Designing a minibinder against a DUF1508 domain-containing protein

The target was a DUF1508 domain-containing protein from the Rhizobium/Agrobacterium group, possibly a single domain of a larger chain. Its binding site was mainly helical, running from a cluster of charged side chains to a hydrophobic patch.

Target sequence: MSSLSGYETHEGLSVRVEIFQIAGTDHWWLEVIDTNGRLTRWDAPFASEKDAYLEFCATVVIEGMREFTQ

Starting binder, 87 residues: MKISLKTIEKRLTKSFKKEMKKYLALIKEKGAPASKAALSEFAKFLSKAAKQIDESGLSSEEEYQILKIMVKFLYEFAEASKKIEKQ

Co-folded model of the target and the binder:
């Protein structure tokens, strides 16, 4: 689990961001879990944990936090 | 001879401001329909910069400081584009 994982609050909404690496790989995965347990998963890995975190931030500014809820 | 984190931050800040101005000018010229595409292109530009920083030999803490600057510019760009869309 990356140190970039954690709770993120934007637009008055909170989600949990999980950035992790599967053992034995150099691939990083991004998952976002809202307060109701709804899971948003990217279908391709990232080359770095920073790339995954930037993608989360880009999704927030482009699509909004509501993309992760309900 | 080492380049300081502050020098790297200054160079990146200058580069990010220049690139942001380019995309904001495109949004101003082509109007609100261009804003999502411009945001996506700016995010791709930042991702490219992050890969170059990964290759630079900086410590993990130094890379984290650079990431914070990238995120700051991404949000600043989003706010600026919203102001243009209100015009």
């Amino acid at each position: 689990m990356s140190s970039l994982s954690g709770y993120e609050t934007h637009e008055g909404l909170s989600v949990r961001v999980e950035i992790f690496q599967i053992a034995g790989t150099d691939h990083w995965w991004l998952e976002v879990i809202d307060t109701n347990g709804r899971l948003t998963r990217w279908d391709a890995p990232f080359a770095s944990e920073k790339d995954a975190y930037l993608e989360f931030c880009a999704t927030v500014v482009i699509e909004g936090m509501r993309e992760f809820t309900q | 001879m080492k380049i300081s984190l502050k020098t790297i931050e200054k160079r990146l800040t200058k580069s990010f401001k220049k690139e942001m101005k380019k995309y904001l000018a495109l949004i101003k010229e082509k109007g609100a329909p261009a804003s999502k595409a411009a945001l996506s292109e700016f995010a791709k530009f930042l991702s490219k910069a992050a890969k170059q920083i990964d290759e630079s030999g900086l410590s993990s803490e130094e890379e984290y400081q650079i990431l914070k600057i990238m995120v700051k510019f991404l949000y600043e760009f989003a706010e600026a584009s919203k102001k243009i869309e209100k015009q």

The binder engaged this site with its second and third helices. From helix 3, Leu67, Val71, Leu74, Tyr75 and Ala78 covered a surface that included target Tyr53, Cys57, Ala58 and Val61. Binder Asp54 and Glu63 formed salt bridges with target Lys50 at one end, as binder Lys36 did with target Glu63 at the other. All structures and binding effects described here were predicted, not measured.

1. It would seem that Ala50 to Leu, in binder helix 2, left predicted affinity for the target higher. Alanine had only grazed target Asp51 and Leu54, whereas leucine rested against target Lys50 and Asp51. The larger side chain probably filled spare room beside their carbon stems, outweighing the loss of the salt bridge from binder Glu63 to target Lys50. The mutation was carried forward.

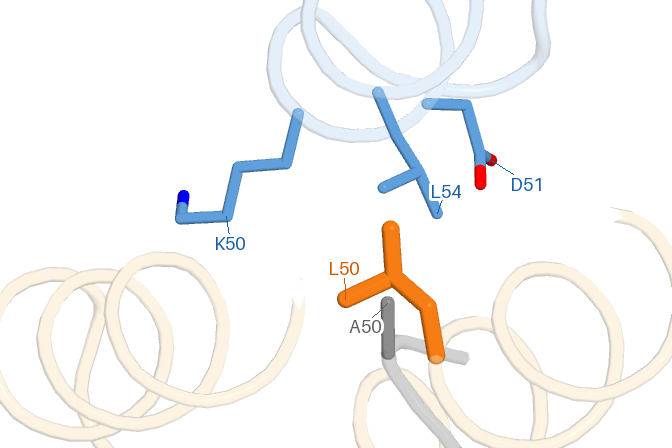
Ala50 to Leu beside target Lys50, Asp51 and Leu54, with the old side chain gray, the new one orange and target residues blue. Throughout, dashed lines are the polar contacts of just the one model drawn; a bond that most other predictions lack is treated as absent in the text.

2. Here Tyr75 to Phe and Ala78 to Gly, both in helix 3, raised predicted binding. Phenylalanine kept tyrosine's contacts with target His10 and Val61 and added Cys57 and Val60, while glycine gave up most of alanine's contact with Val61. Without its hydroxyl, the ring may have settled better into the hydrophobic patch, although neither mutation was tested alone. Both were kept.

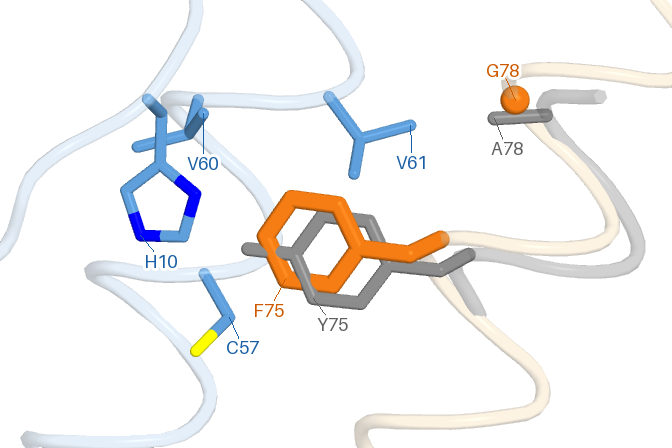
Tyr75 to Phe and Ala78 to Gly, with target His10, Cys57, Val60 and Val61.

3. Introduced into the running best, Ser60 to Tyr and Leu74 to Tyr, in helix 3, produced a loss in modelled binding. Serine had lightly touched target Lys50, whereas Tyr60 hydrogen-bonded to target Ser3 and Glu49. Tyr74 met target Cys57, Ala58 and Val61, as leucine had. Polar contacts appeared elsewhere, but binder Leu50 and Glu63 lost packing against target Asp51 and Lys50, respectively, suggesting that the added bulk shifted the fit. Neither mutation was kept.

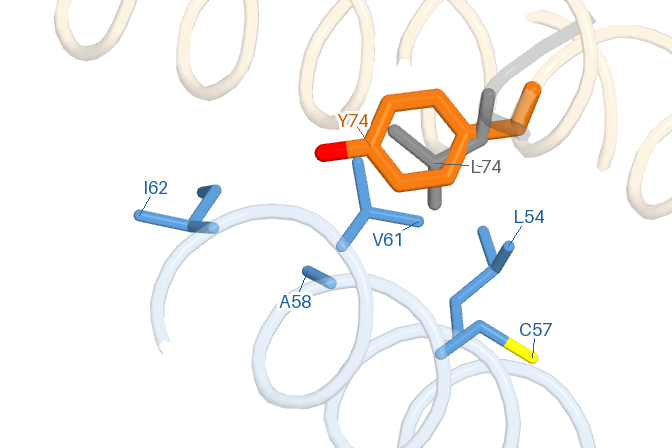
Leu74 to Tyr, with target Leu54, Cys57, Ala58, Val61 and Ile62.

4. It would seem that Glu63 to Gln, in binder helix 3, left computed affinity about where it was. Glutamine still lay against target Lys50 but, being neutral, could not form glutamate's salt bridge. That charge pair apparently contributed little, as is common where water competes for the charges. Glutamate stayed.

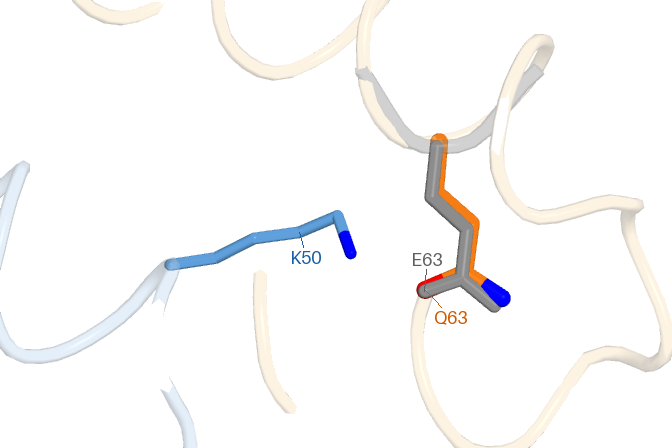
Binder Glu63 to Gln beside target Lys50.

5. Here Ser40 to Ala, in helix 2, kept predicted binding steady. Both small side chains merely brushed target Ile62, so the serine hydroxyl seemed to have no important role at the interface. The running best was unchanged.

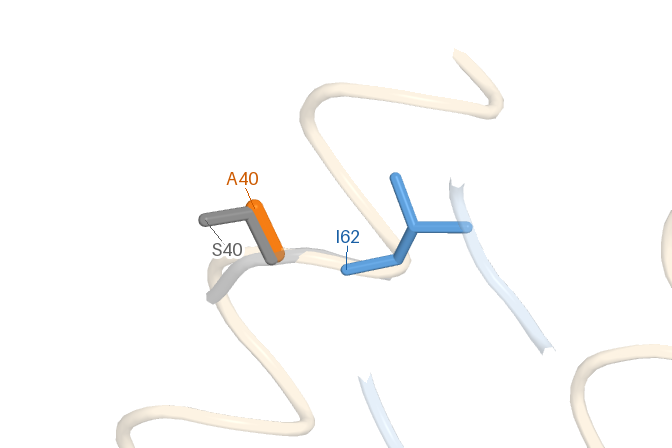
Ser40 to Ala near target Ile62.

6. Introduced into the running best, Leu46 to Lys and Leu50 to Glu, in helix 2, produced a large loss in predicted binding. Lys46 made fuller contact with target Leu54 than leucine had and formed a salt bridge with target Asp51. Glu50, however, gave up leucine's packing against target Lys50 and Asp51 and brought a negative charge close to that aspartate. Repulsion and lost packing probably outweighed the new bridge, and the pair was discarded.

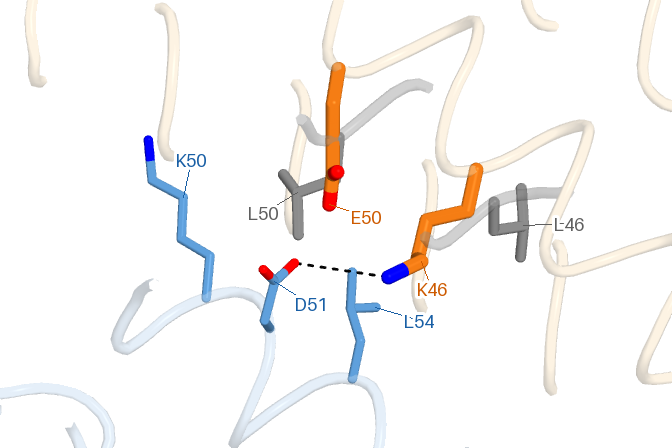
Leu50 to Glu and Leu46 to Lys, with target Lys50, Asp51 and Leu54.

7. It would seem that Leu74 to Tyr, now on its own, left modelled affinity lower. The ring again met leucine's partners, target Cys57, Ala58 and Val61. Helix 2 gained some contacts, but binder Leu50 and Glu63 lost the same packing as in trial 3. Tyrosine was thus enough to cause a decline, perhaps because a rigid, polar-tipped ring fitted this nonpolar surface less well. Leucine was retained.

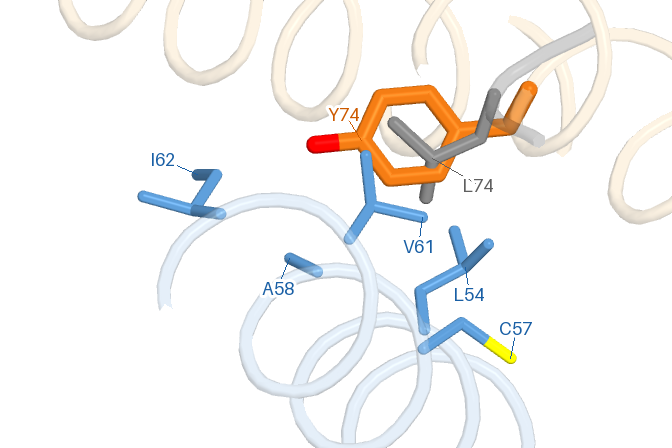
Leu74 to Tyr facing target Leu54, Cys57, Ala58, Val61 and Ile62.

8. Here Lys36 to Arg, in helix 2, kept computed binding steady. Arginine preserved both the contact with target Ile62 and the salt bridge with target Glu63, although binder Leu39 drew away from target Val61. Either long, positive side chain appeared to serve, and lysine stayed.

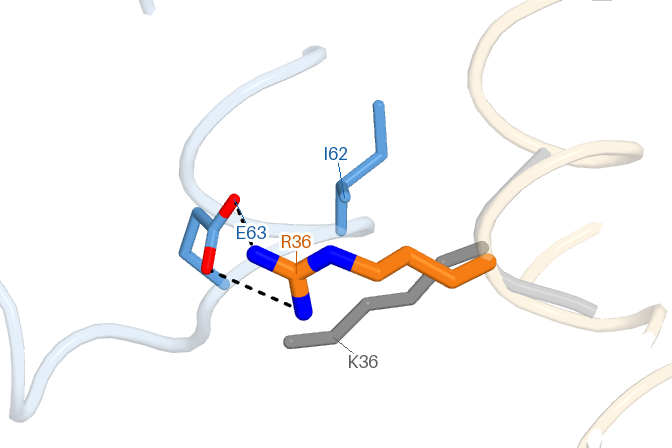
Lys36 to Arg, with target Ile62 and Glu63.

9. Introduced into the running best, Phe75 to Tyr and Gly78 to Lys produced no net change in predicted binding. Tyrosine hydrogen-bonded to target His10 and kept Val61 but lost Cys57 and Val60, while lysine lay more fully against Val61 than glycine had. Elsewhere, binder Leu74 lost target Val61, and binder Leu50 and Met70 gained target Leu54. Gains and losses may have cancelled, and the pair was not adopted.

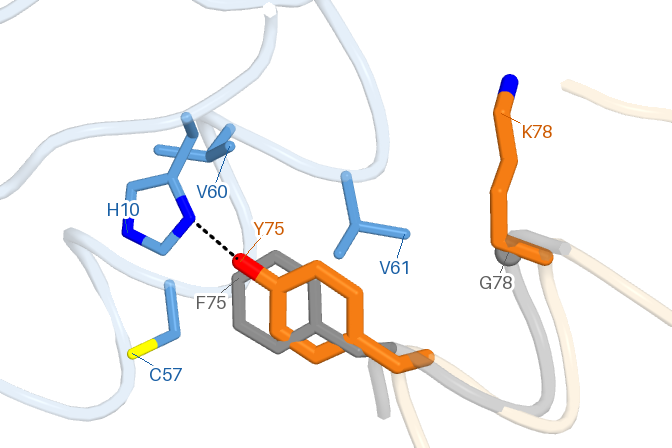
Phe75 to Tyr and Gly78 to Lys, with target His10, Cys57, Val60 and Val61.

10. It would seem that Glu63 to Tyr and Phe75 to Thr, in binder helix 3, left predicted affinity far lower. The variant could not be placed reliably on the target, so its contacts were unknown. It lacked both the charge that had paired with target Lys50 and the ring that had covered target His10, Cys57, Val60 and Val61. Trial 4 made the charge an unlikely cause, leaving the missing ring or the bulk of Tyr63 as suspects. Both mutations were dropped.

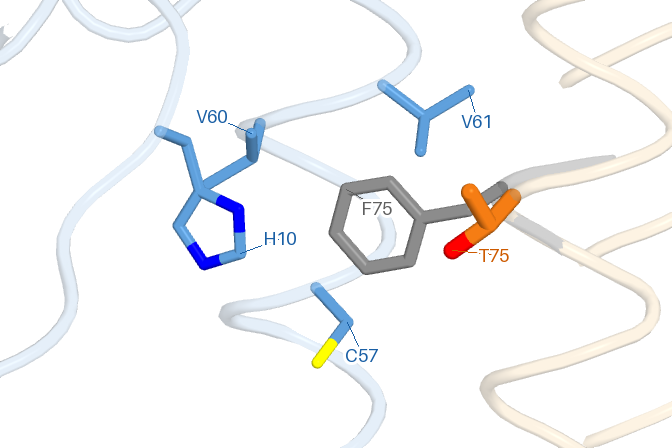
Phe75 to Thr, laid onto the earlier design's pose, with target His10, Cys57, Val60 and Val61.

11. Here Leu39 to Lys, in helix 2, raised modelled binding. Like leucine, lysine lay against target Val61 and Ile62; its carbon chain can cover a nonpolar edge while its charge remains in water. Farther away, binder Ser60 gained a hydrogen bond to target Lys50, and binder Met70 reached target Leu54. The unchanged local contacts did not explain the gain. Lys39 joined the running best.

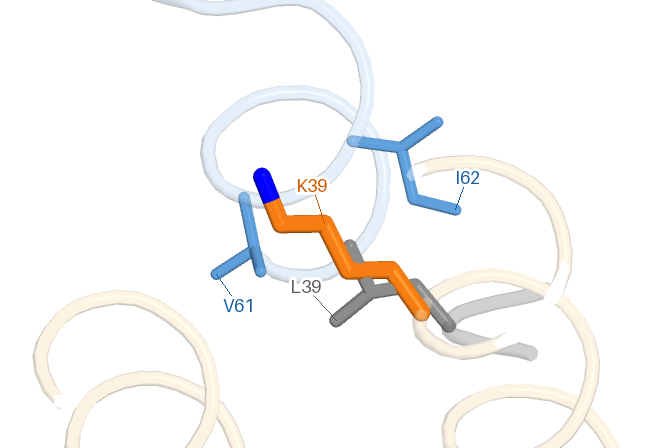
Leu39 to Lys beside target Val61 and Ile62.

12. Introduced into the running best, Lys39 to Tyr and Met70 to Gly produced a large loss in computed binding. Tyrosine kept the contacts with target Val61 and Ile62, but glycine, in helix 3, lost methionine's contact with target Leu54. Binder Leu50 also came away from target Lys50 and Asp51. Glycine may have left a gap and loosened the middle of the helix, although its effect was not isolated. Neither mutation was kept.

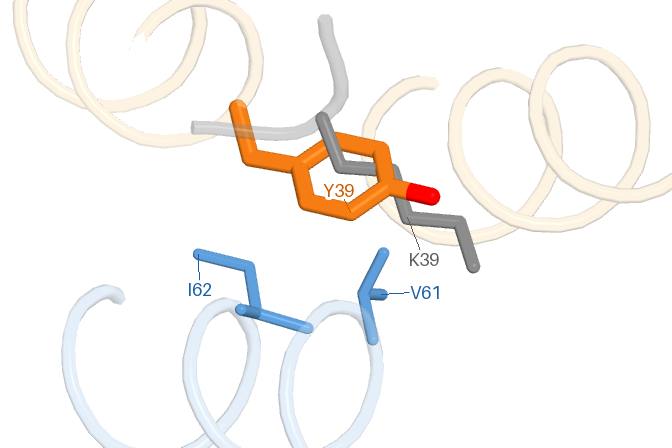
Lys39 to Tyr beside target Val61 and Ile62.

13. It would seem that Lys39 to Leu and Leu74 to Val left predicted affinity much lower. Leu39 still touched target Val61 and Ile62, but it reversed the favorable step of trial 11. Val74 held target Cys57 and Val61 but no longer reached Ala58. Shorter than leucine and less suited to a helix, valine probably added to the loss. The pair was set aside.

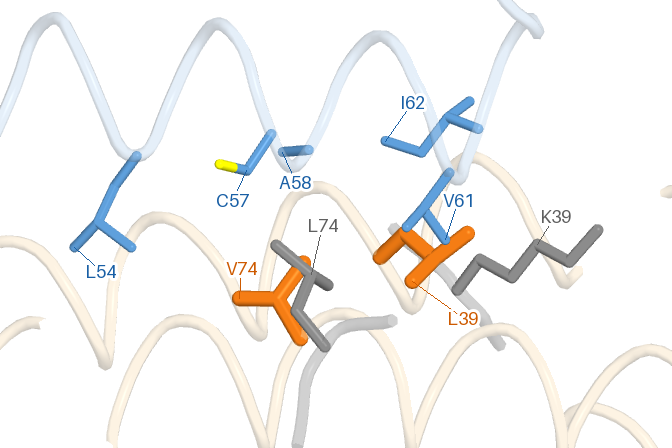
Leu74 to Val and Lys39 to Leu, with target Cys57, Ala58, Val61 and Ile62.

14. Here Leu46 to Trp, Asp54 to Ile and Leu74 to Glu sharply lowered predicted binding. No dependable model of the complex emerged. Previously, binder Leu46 had skimmed target Leu54, binder Asp54 had sat near target Asp51, and binder Leu74 had covered target Cys57, Ala58 and Val61. Burying a charge on that patch was a plausible cause, but the two helix 2 mutations could also have contributed. All three were discarded.

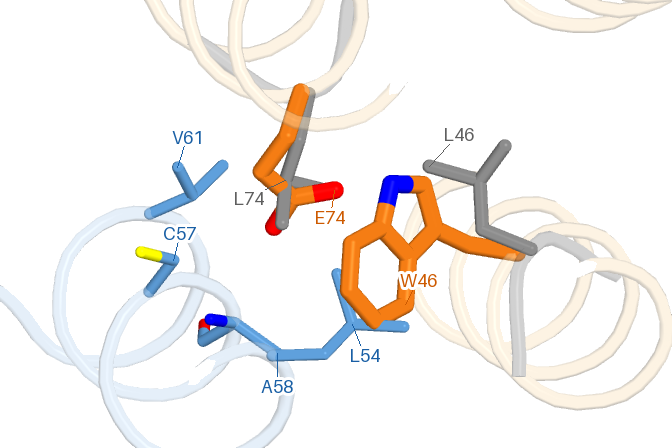
Leu74 to Glu and Leu46 to Trp, laid onto the earlier design's pose, with target Leu54, Cys57, Ala58 and Val61.

15. Introduced into the running best, Ile53 to Val, in helix 2, produced no net change in modelled binding. Neither side chain consistently touched the target, which probably explained the tolerance, even though binder Met70 lost its contact with target Leu54. Isoleucine stayed.

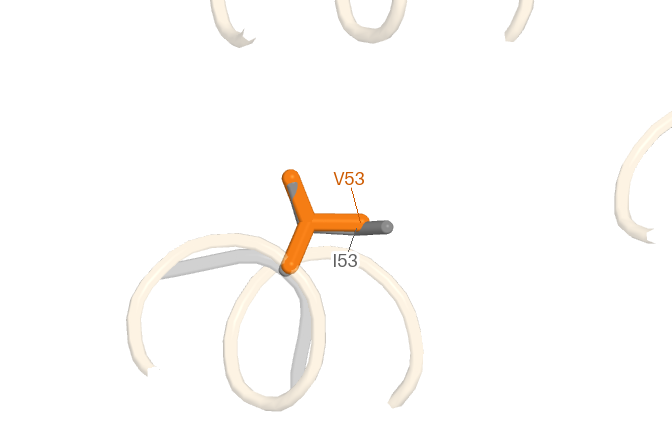
Ile53 to Val, with no target residue close enough to be drawn.

16. It would seem that Ser60 to Asp left computed affinity about where it was. Serine's hydrogen bond to target Lys50 became a salt bridge. As in trial 4, a charge pair with this lysine appeared to be worth little more than a neutral contact. Serine was retained.

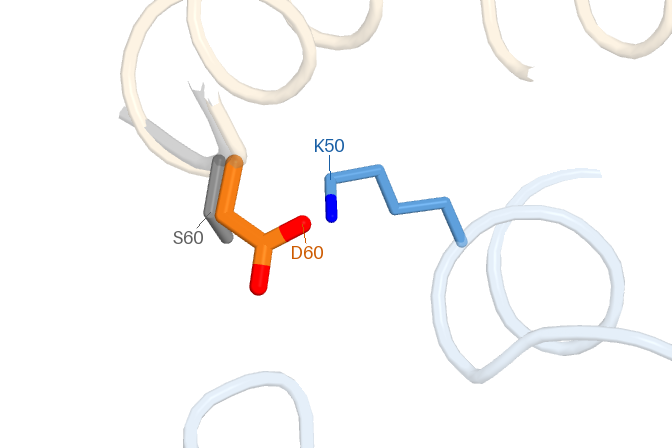
Ser60 to Asp beside target Lys50.

17. Here Gly78 to Phe lowered predicted binding. The ring leaned on target Val61, which glycine had scarcely reached, but binder Ser60 lost its hydrogen bond to target Lys50. Since flexible lysine had been tolerated alongside Tyr75 in trial 9, the rigid ring may have nudged helix 3 out of position. Glycine stayed.

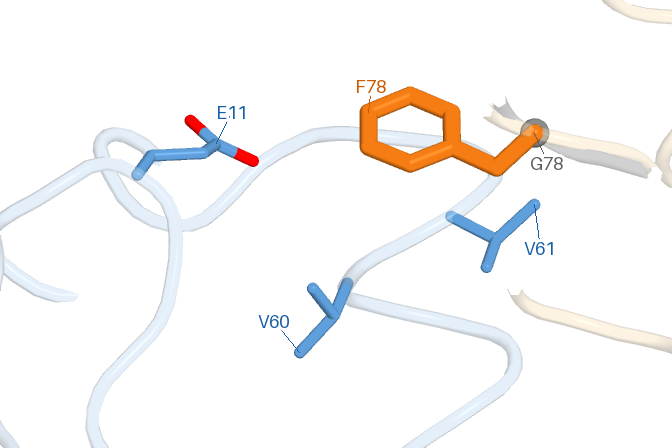
Gly78 to Phe, with target Glu11, Val60 and Val61.

18. Introduced into the running best, Met1 to Ser, Ala32 to Pro and Asp54 to Tyr produced a gain in predicted binding. Binder positions 1, at the chain's start, and 32, in helix 2, made no lasting target contact before or after. Asp54 had held a negative charge near target Asp51, whereas tyrosine lay against target Ser48 and Asp51 and hydrogen-bonded to both. Binder Glu63 also regained its salt bridge with target Lys50. Replacing repulsion with contact was the likeliest explanation, though Tyr54 was not tested alone. All three mutations were kept.

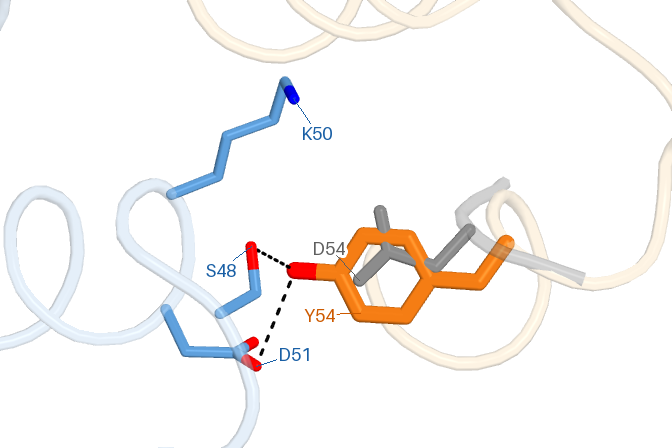
Asp54 to Tyr, with target Ser48, Lys50 and Asp51.

The design from trial 18 was the best overall, with a confidently modelled interface and far better predicted binding than the start. It carried Met1 to Ser, Ala32 to Pro, Leu39 to Lys, Ala50 to Leu, Asp54 to Tyr, Tyr75 to Phe and Ala78 to Gly.

Final binder: SKISLKTIEKRLTKSFKKEMKKYLALIKEKGPPASKAAKSEFAKFLSKALKQIYESGLSSEEEYQILKIMVKFLFEFGEASKKIEKQ

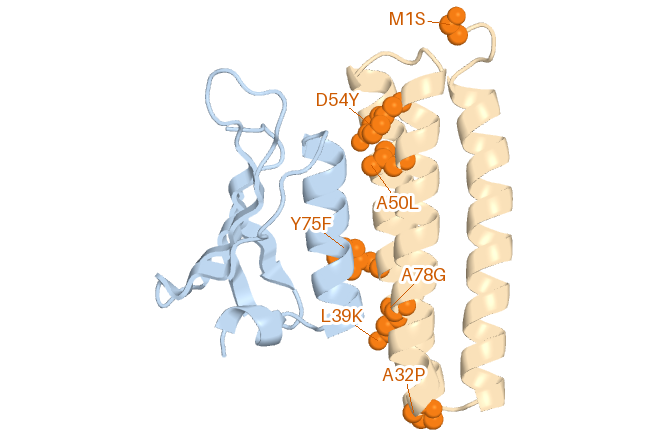
The final complex, with the target pale blue, the binder pale orange and side chains that differ from the start as orange spheres.

The predictions favored a nonpolar face on binder helix 3, formed by Leu67, Met70, Val71, Leu74 and Phe75, against the target stretch from Tyr53 to Val61, although binder positions 67 and 71 were never varied. Leucine did best at 74, and the stronger designs had an aromatic ring at 75. On helix 2, the predictions favored a long positive side chain at 36 for target Glu63, lysine at 39 beside target Val61 and Ile62, and leucine at 50, probably with tyrosine at 54, around target Asp51. Salt bridges from binder positions 60 and 63 to target Lys50 appeared optional.

The predictions disfavored tyrosine at binder position 74 and phenylalanine at 78. On the less direct evidence of combined mutations, they also argued against negative charge near target Asp51, valine or glutamate at binder position 74, glycine at 70 and threonine at 75.